Editing a Minibinder Against a DUF3850 Domain-Containing Protein

A cysteine on a helix, surrounded by binder side chains, marked the site studied here. It belonged to the target, a DUF3850 domain-containing protein from Vibrionaceae, against whose helices a 70-residue minibinder laid its strands. All structures and binding outcomes described here came from a predictive model, and none was measured.

Target sequence: MNNFTLHEVKIQSVHFTEILAGRKTHEVRLNDRNYQVGDCLNLKEIDDNGDYTGQEMNSQITHVLEGGQYGLAEGWCVLSLANTTPMQGIRLIGYLRDRLQENCDCTEAAYPLIEKAGCTTDDAKRTVEAGRCWVDEANHFLKKIGEGVA

Starting binder sequence: RSLLAQGMAYVKDESEAIDLLEDRGFSDVERLRAKGPRYLQLTKGNIVAIVPLRKDGDRLRLIIMIYARR

Folding the sequences together gives this model.
């Protein structure tokens, strides 16, 4: 689907926060925009005075429930939105884990160089030990996420 | 306690890494080999910088470790 529409809409701060946190995955709107699955919703946060805060986010519409059913009035709709926040967080955790693993590997390989320079390796070893524990925690979390998704 | 500081930096190349440390008073550059990446060693009085050089695209990512000699 190459031709989607970008719909700019205002959203109150309380609802914006819930979508950003991944707890709210929908929007209830008057369907005056002919919302289609595949379209993008650009949510611009407003405060209680109706002023833009400068915060915004994009989400793709994955489903449109039309009104005239379930107590939803004719002309209204419920938009289901793709939740991108967990995927962004997962990518960041993987990146940080990889960088920490690299730092641990490089530091451990440097133990002979540290000793040859007249320094002890005790602190370096403690740093590597802590870092590898954090890598293990990240791996455990990512495995749990993959099992839940799969 | 011998590990005084640890930090990270991105530089264009090895020359820029040396400049960064020399600007902070380090001197006597040595190029070292270990299992893995290349390392720089520089000194400033009784302290030693040991710096693995990691290629990261078109830049180098430095792990700057500062140790005190015994």
């Amino acid at each position: 689907m190459n031709n989607f529409t970008l719909h700019e809409v205002k959203i109150q701060s309380v609802h914006f926060t819930e979508i950003l946190a991944g707890r709210k995955t929908h929007e209830v709107r008057l369907n005056d925009r002919n919302y289609q699955v595949g379209d993008c919703l650009n949510l611009k946060e407003i405060d209680d005075n109706g002023d833009y805060t400068g915060q915004e986010m994009n989400s793709q519409i994955t489903h449109v429930l039309e009104g005239g059913q379930y107590g939803l009035a004719e002309g209204w709709c419920v938009l289901s939105l793709a939740n991108t926040t967990p995927m962004q967080g997962i990518r960041l955790i993987g990146y940080l884990r990889d960088r920490l693993q690299e730092n641990c590997d490089c530091t451990e390989a440097a133990y002979p160089l540290i000793e040859k320079a007249g320094c002890t390796t005790d602190d370096a070893k403690r740093t590597v030990e802590a870092g590898r524990c954090w890598v293990d925690e990240a791996n455990h979390f990512l495995k749990k996420i993959g099992e839940g998704v799969a | 306690r011998s590990l005084l500081a640890q930090g990270m930096a991105y530089v264009k190349d090895e020359s820029e890494a040396i400049d960064l440390l020399e600007d902070r008073g380090f001197s006597d550059v040595e190029r070292l080999r270990a299992k893995g990446p290349r390392y720089l060693q520089l000194t400033k009085g009784n302290i030693v910088a040991i710096v693995p050089l990691r290629k990261d695209g078109d830049r180098l990512r430095l792990i700057i470790m500062i140790y005190a000699r015994r």

At the start, the binder's strands covered that cysteine, Cys106, along with a polar patch of the target (Arg99, Glu102 and Asn103) and a hydrophobic stretch (Ala110, Leu113 and Ile114). Both ends of the binder met the target loop running from Gly118 to Thr120. Each round edited the best design so far, called the reference, and was judged against it.

Round 1. Binder arginine 54 was changed to isoleucine and tyrosine 67 to phenylalanine. Arg54, on strand 4, had rested against target Glu102 and Cys106, and Tyr67, on strand 5, against Ile114, Cys119 and Ala124. The pair was predicted to boost binding and became the reference. Ile54 kept the contact with Cys106, and Phe67 those with Ile114 and Cys119. Less polar side chains may have suited these nonpolar partners, although neither edit was tested alone.

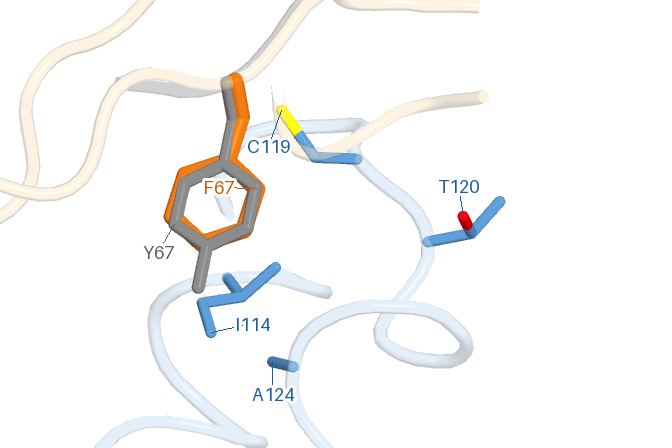
Tyrosine 67 to phenylalanine, with the old side chain in gray, the new in orange, and target Ile114, Cys119, Thr120 and Ala124 in blue. In every panel, a dashed line is a polar contact in that particular model; some don't hold up in repeat predictions, and the text doesn't count them.

Round 2. On binder strand 2, alanine 34, which had grazed target Ala109 and Leu113, was changed to serine. Computed binding stayed about level, and the edit was dropped. Ser34 hydrogen-bonded to the Ala109 backbone and leaned on Leu113. The new bond perhaps only repaid the cost of taking a hydroxyl out of water.

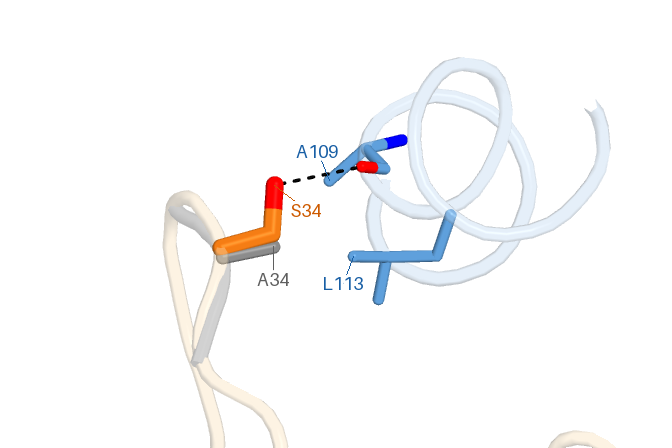
Alanine 34 to serine, beside target Ala109 and Leu113.

Round 3. Isoleucine 63, on binder strand 5, was changed to asparagine. It had lain against target Asn103. Predicted binding hardly moved, so the reference stood. Asn63 only brushed Asn103 and Thr107, which suggested that the isoleucine's contact had contributed little.

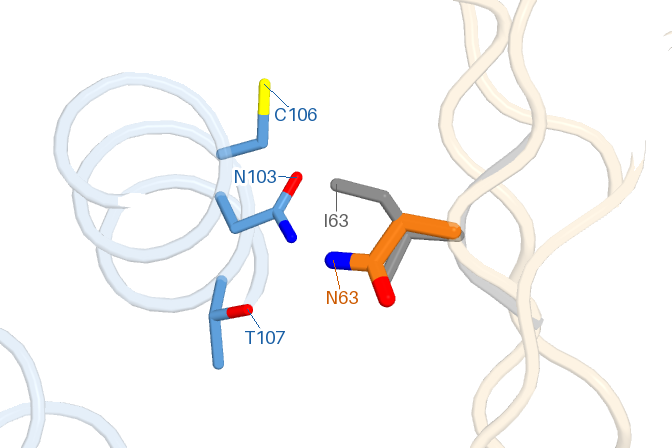
Isoleucine 63 to asparagine, with target Asn103, Cys106 and Thr107.

Round 4. Binder glutamine 41, on strand 3 and in faint contact with target Leu113 and Ala117, was changed to tryptophan. Computed binding went down, and glutamine was retained. Trp41 pressed on target Lys116 and Ala117, and binder Ile50 reached Leu113. However, the target loop lost hydrogen bonds from binder Ser2 and Arg70 and its contact with Val48. The bulky ring probably shifted the binder's seating there.

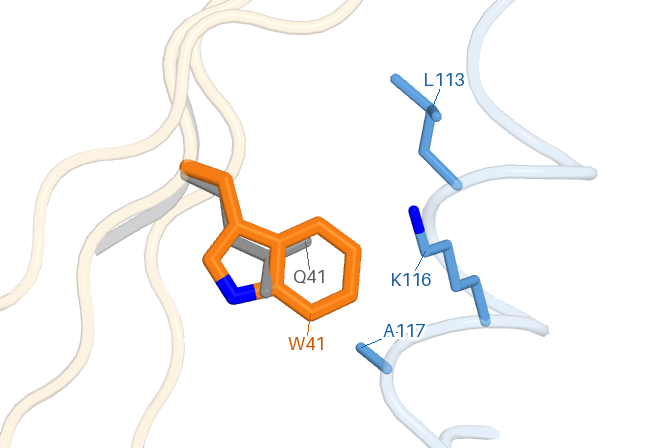
Glutamine 41 to tryptophan, near target Leu113, Lys116 and Ala117.

Round 5. Binder glutamine 6 was changed to arginine and arginine 61 to glutamate. Gln6, on strand 1, had skimmed target Thr107 and Thr127. Arg61, on strand 5, had formed a salt bridge with Glu102 and a hydrogen bond with Asn103 while lying against the like-charged Arg99. The edits were predicted to diminish binding and were discarded. Glu61 paired with Arg99, and Arg6 hydrogen-bonded to Asn103 and Thr107 and touched Thr127. These gains may not have replaced the bonds of Arg61, though either edit could have been responsible.

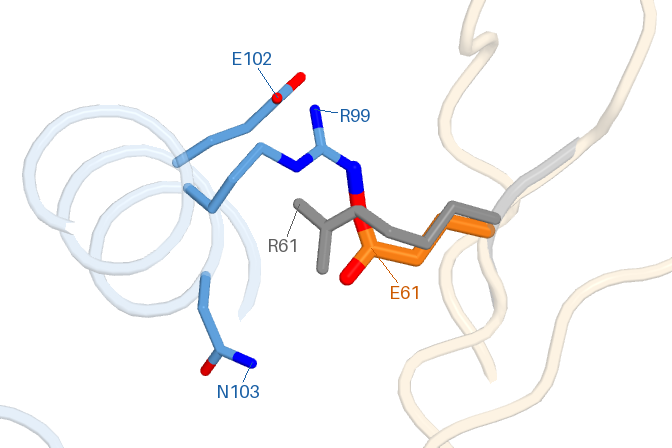
Arginine 61 to glutamate, among target Arg99, Glu102 and Asn103.

Round 6. Binder arginine 1 was changed to phenylalanine and tyrosine 39 to glutamine. The terminal Arg1 had scarcely reached target Asp123, while Tyr39, on strand 3, had hydrogen-bonded to the Cys106 backbone and covered Ala110 and Leu113. Computed binding went down sharply, and the reference was kept. The binder could not be placed reliably, so no new contacts could be read. Loss of the tyrosine's ring and hydroxyl seemed the likelier cause, but that edit was not isolated.

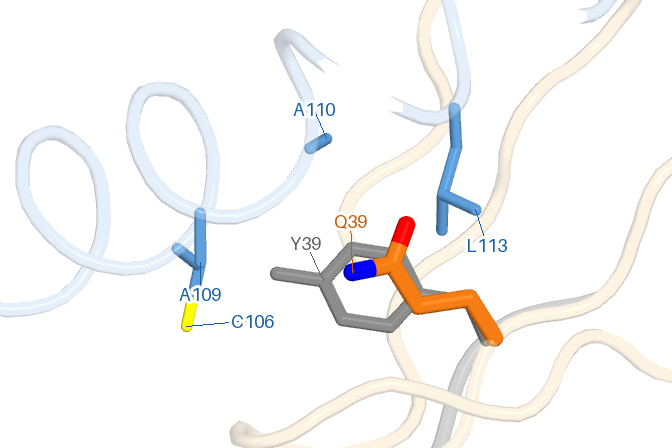
Tyrosine 39 to glutamine, with target Cys106, Ala109, Ala110 and Leu113.

Round 7. Aspartate 56, on binder strand 4 and without a lasting target contact, was changed to proline. The prediction was essentially unchanged, and aspartate stayed. Pro56 found no steady partner either, which probably explained the indifference.

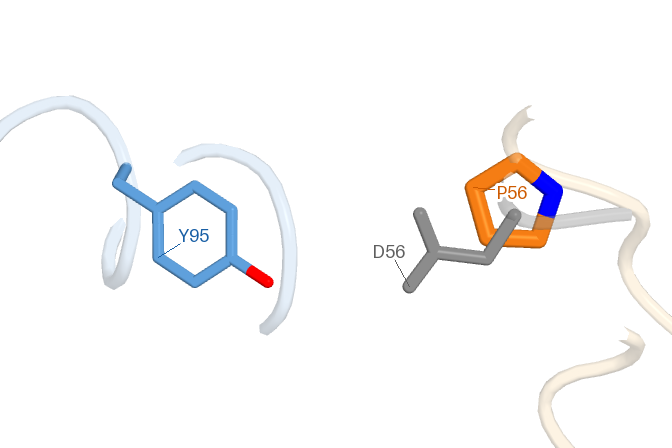
Aspartate 56 to proline, shown with target Tyr95.

Round 8. Binder arginine 61, the neighbor of target Arg99 and bonding partner of Glu102 and Asn103, was changed to glutamine. This single edit was predicted to diminish binding and was rejected. Gln61 merely grazed Arg99, although binder Arg70 added a hydrogen bond to the Gly118 backbone. The arginine's reach and polar bonds apparently outweighed any repulsion from Arg99.

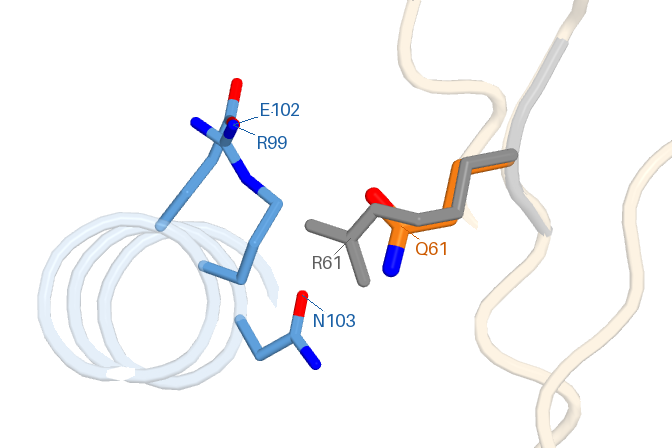
Arginine 61 to glutamine, with target Arg99, Glu102 and Asn103.

Round 9. On binder strand 3, proline 37, which had sat against target Cys106, was changed to arginine. Computed binding went up, and this design became the reference. Arg37 lay along both Asp105 and Cys106. Elsewhere, binder Lys35 met target Ala109, and binder Asp56 formed a salt bridge with Arg99. A long, positive side chain plausibly suited this acidic part of the helix.

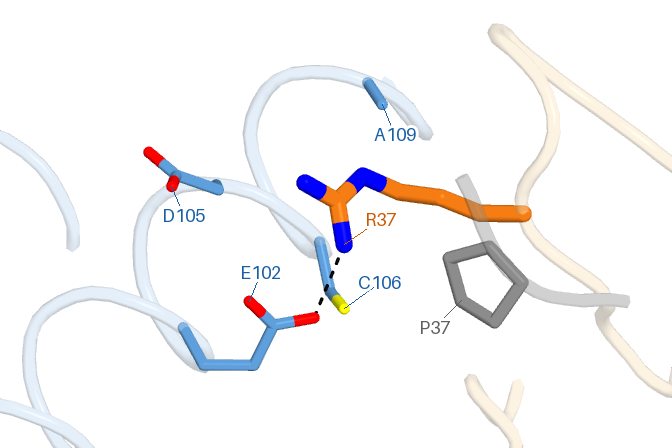
Proline 37 to arginine, beside target Glu102, Asp105, Cys106 and Ala109.

Round 10. Binder arginine 61 was changed to tyrosine and arginine 70 to serine. Arg61 had touched target Arg99 and hydrogen-bonded to Asn103, while the terminal Arg70 had bonded backbone to backbone with Gly118 and rested on Thr120. Computed binding went down, so neither edit was kept. Tyr61 stayed against Arg99 but lost Asn103. Ser70 kept the backbone bond and added another to Gly118, and binder Tyr10 bonded to target Tyr95. In light of round 8, removing Arg61 was the probable cause.

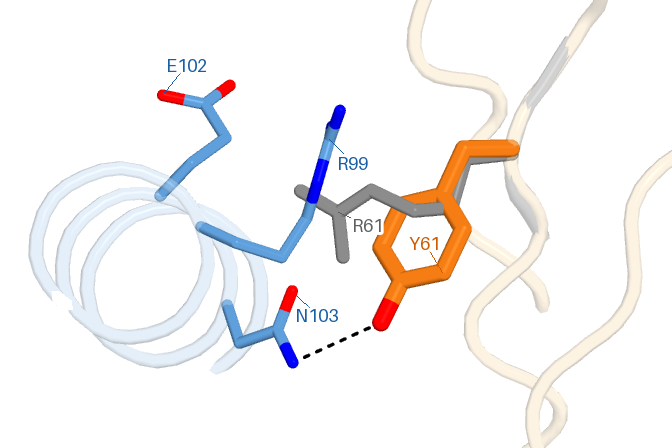
Arginine 61 to tyrosine, near target Arg99, Glu102 and Asn103.

Round 11. Binder arginine 70, in contact with target Gly118 and Thr120, was changed to asparagine. Predicted binding held steady, and the reference remained. Asn70 gave up Thr120 but preserved the backbone bond to Gly118, suggesting that the arginine side chain was dispensable.

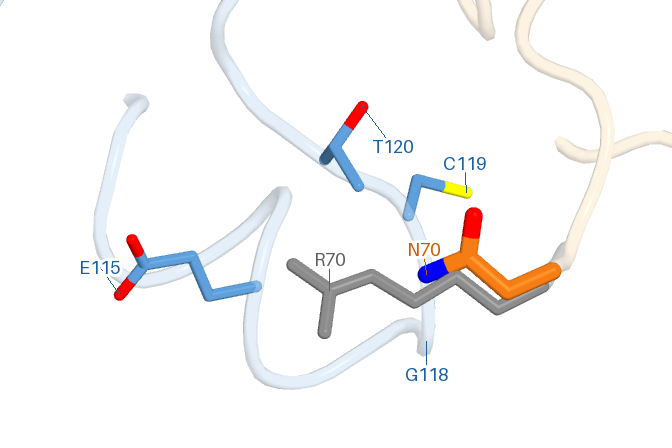
Arginine 70 to asparagine, with target Glu115, Gly118, Cys119 and Thr120.

Round 12. Binder valine 48 was changed to glycine and arginine 70 to tyrosine. Val48, on strand 4, had abutted target Cys119, between Arg70's partners Gly118 and Thr120. Together the edits were predicted to diminish binding greatly, and both were dropped. Gly48 made no lasting contact, Tyr70 lay on Gly118 without the backbone bond, and binder Ser2 lost its hydrogen bonds to Thr120 and Asp123. Glycine may have left a gap and loosened the strand, or the tyrosine may have displaced the chain ends.

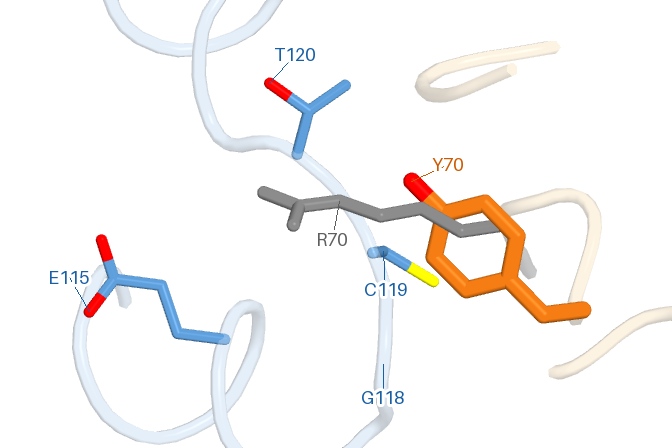
Arginine 70 to tyrosine, with target Glu115, Gly118, Cys119 and Thr120.

Round 13. Binder isoleucine 63, still resting against target Asn103, was changed to leucine. The edit was predicted to boost binding and entered the reference. Leu63 touched the same residue, while nearby binder Arg61 gained a hydrogen bond to the Arg99 backbone. Since asparagine had been neutral here, leucine's shape, perhaps by letting Arg61 settle, was a likelier explanation than hydrophobicity alone.

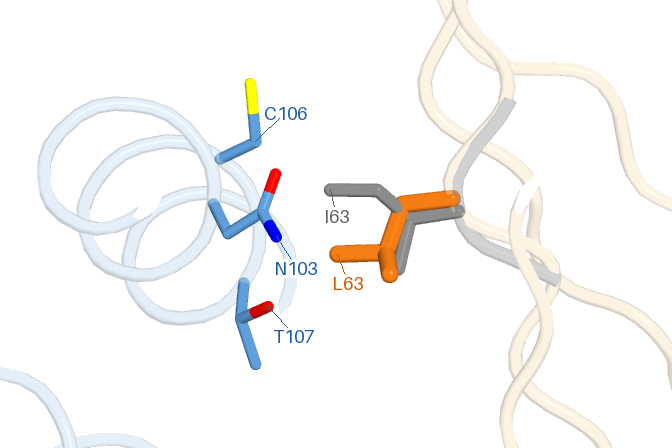
Isoleucine 63 to leucine, beside target Asn103, Cys106 and Thr107.

Round 14. Methionine 8, on binder strand 1 and just within reach of target Asn103, was changed to glutamate. No clear shift in computed binding followed, and methionine stayed. Glu8 formed a salt bridge with Arg99 and a hydrogen bond with Asn103, and binder Tyr10 also bonded to Arg99. Binder Asp56 and Arg61 lost their own bonds to that arginine, so gains and losses probably cancelled.

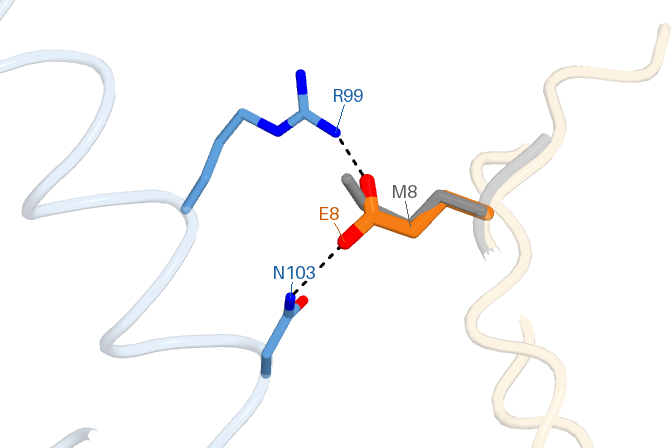
Methionine 8 to glutamate, near target Arg99 and Asn103.

Round 15. Binder proline 52, which had touched target Cys106 from strand 4, was changed to alanine. Predicted binding was much the same, and the reference stood. Ala52 maintained the contact, so either small nonpolar residue appeared adequate.

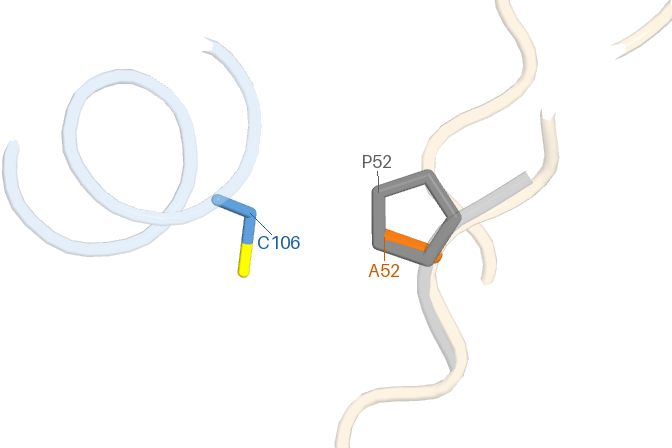
Proline 52 to alanine beside target Cys106, with the old binder laid onto the new pose.

Round 16. Binder aspartate 56, by now in a salt bridge with target Arg99, was changed to tyrosine. Computed binding remained about level, and the edit was not adopted. Tyr56 hydrogen-bonded to target Tyr95 instead, apparently exchanging one peripheral contact for another of similar worth.

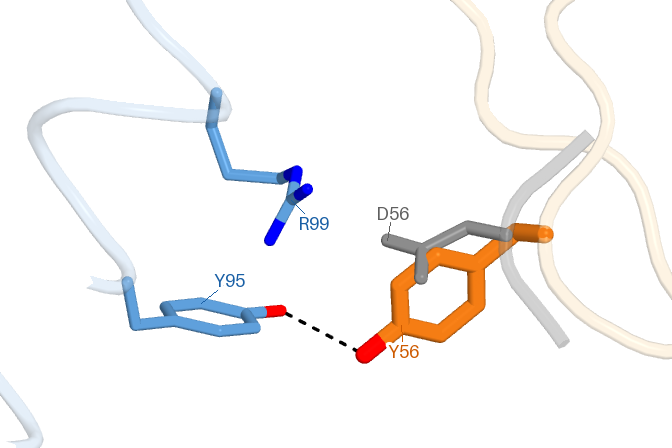
Aspartate 56 to tyrosine, with target Tyr95 and Arg99.

Round 17. Binder lysine 12 was changed to arginine and arginine 70 to asparagine. Lys12, in a loop, had had no regular target partner, whereas Arg70 had met Gly118 and Thr120. The pair made little difference to predicted binding and was set aside. Arg12 likewise found no partner and Asn70 kept the backbone bond to Gly118, so presumably nothing important was disturbed.

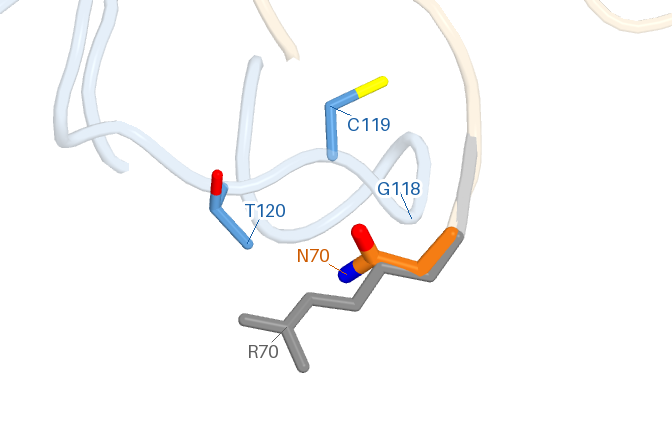
Arginine 70 to asparagine, beside target Gly118, Cys119 and Thr120.

The best design was the reference set in round 13. It carried arginine 54 to isoleucine, tyrosine 67 to phenylalanine, proline 37 to arginine and isoleucine 63 to leucine. Its computed binding was far better than that of the start, and its interface was modelled with confidence.

Final binder sequence: RSLLAQGMAYVKDESEAIDLLEDRGFSDVERLRAKGRRYLQLTKGNIVAIVPLIKDGDRLRLLIMIFARR

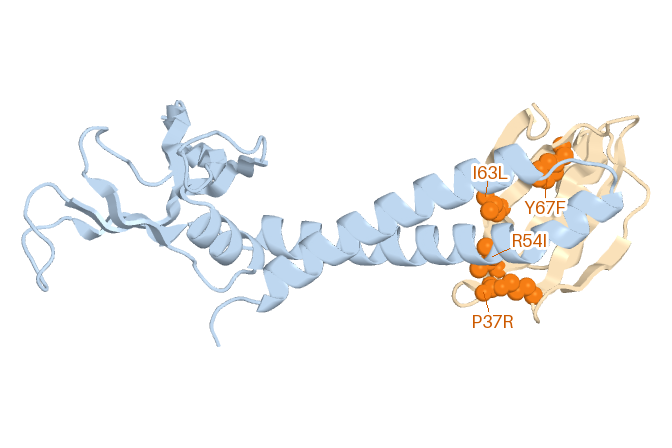
The whole final complex, with the target in pale blue, the binder in pale orange and the side chains that differ from the start as orange spheres.

At the target's polar patch, the predictions favored arginine at binder positions 37 and 61. In the final model, Arg37 lay on Asp105 and Cys106 and paired with Glu102, while Arg61 bonded to Asn103 and the Arg99 backbone. Every design lacking Arg61 fared worse, even one offering Arg99 an opposite charge. Leucine was preferred nearby at position 63.

Across the rest of the site, the predictions favored close nonpolar packing: binder Tyr39 over Ala110 and Leu113, with its hydroxyl on the Cys106 backbone, Val48 against Cys119, Ile54 against Cys106, and Phe67 against Ile114 and Cys119. The evidence for each came from paired edits. They also favored preserving the hydrogen bonds from binder Ser2 to Thr120 and Asp123, and from the backbone of position 70 to Gly118.

The changes to avoid were tryptophan at binder position 41 and the combinations that removed Tyr39 or Val48. New polar bonds from positions 8, 34 and 56 were tolerated but brought no predicted gain, so an added contact had to be weighed against whatever it displaced.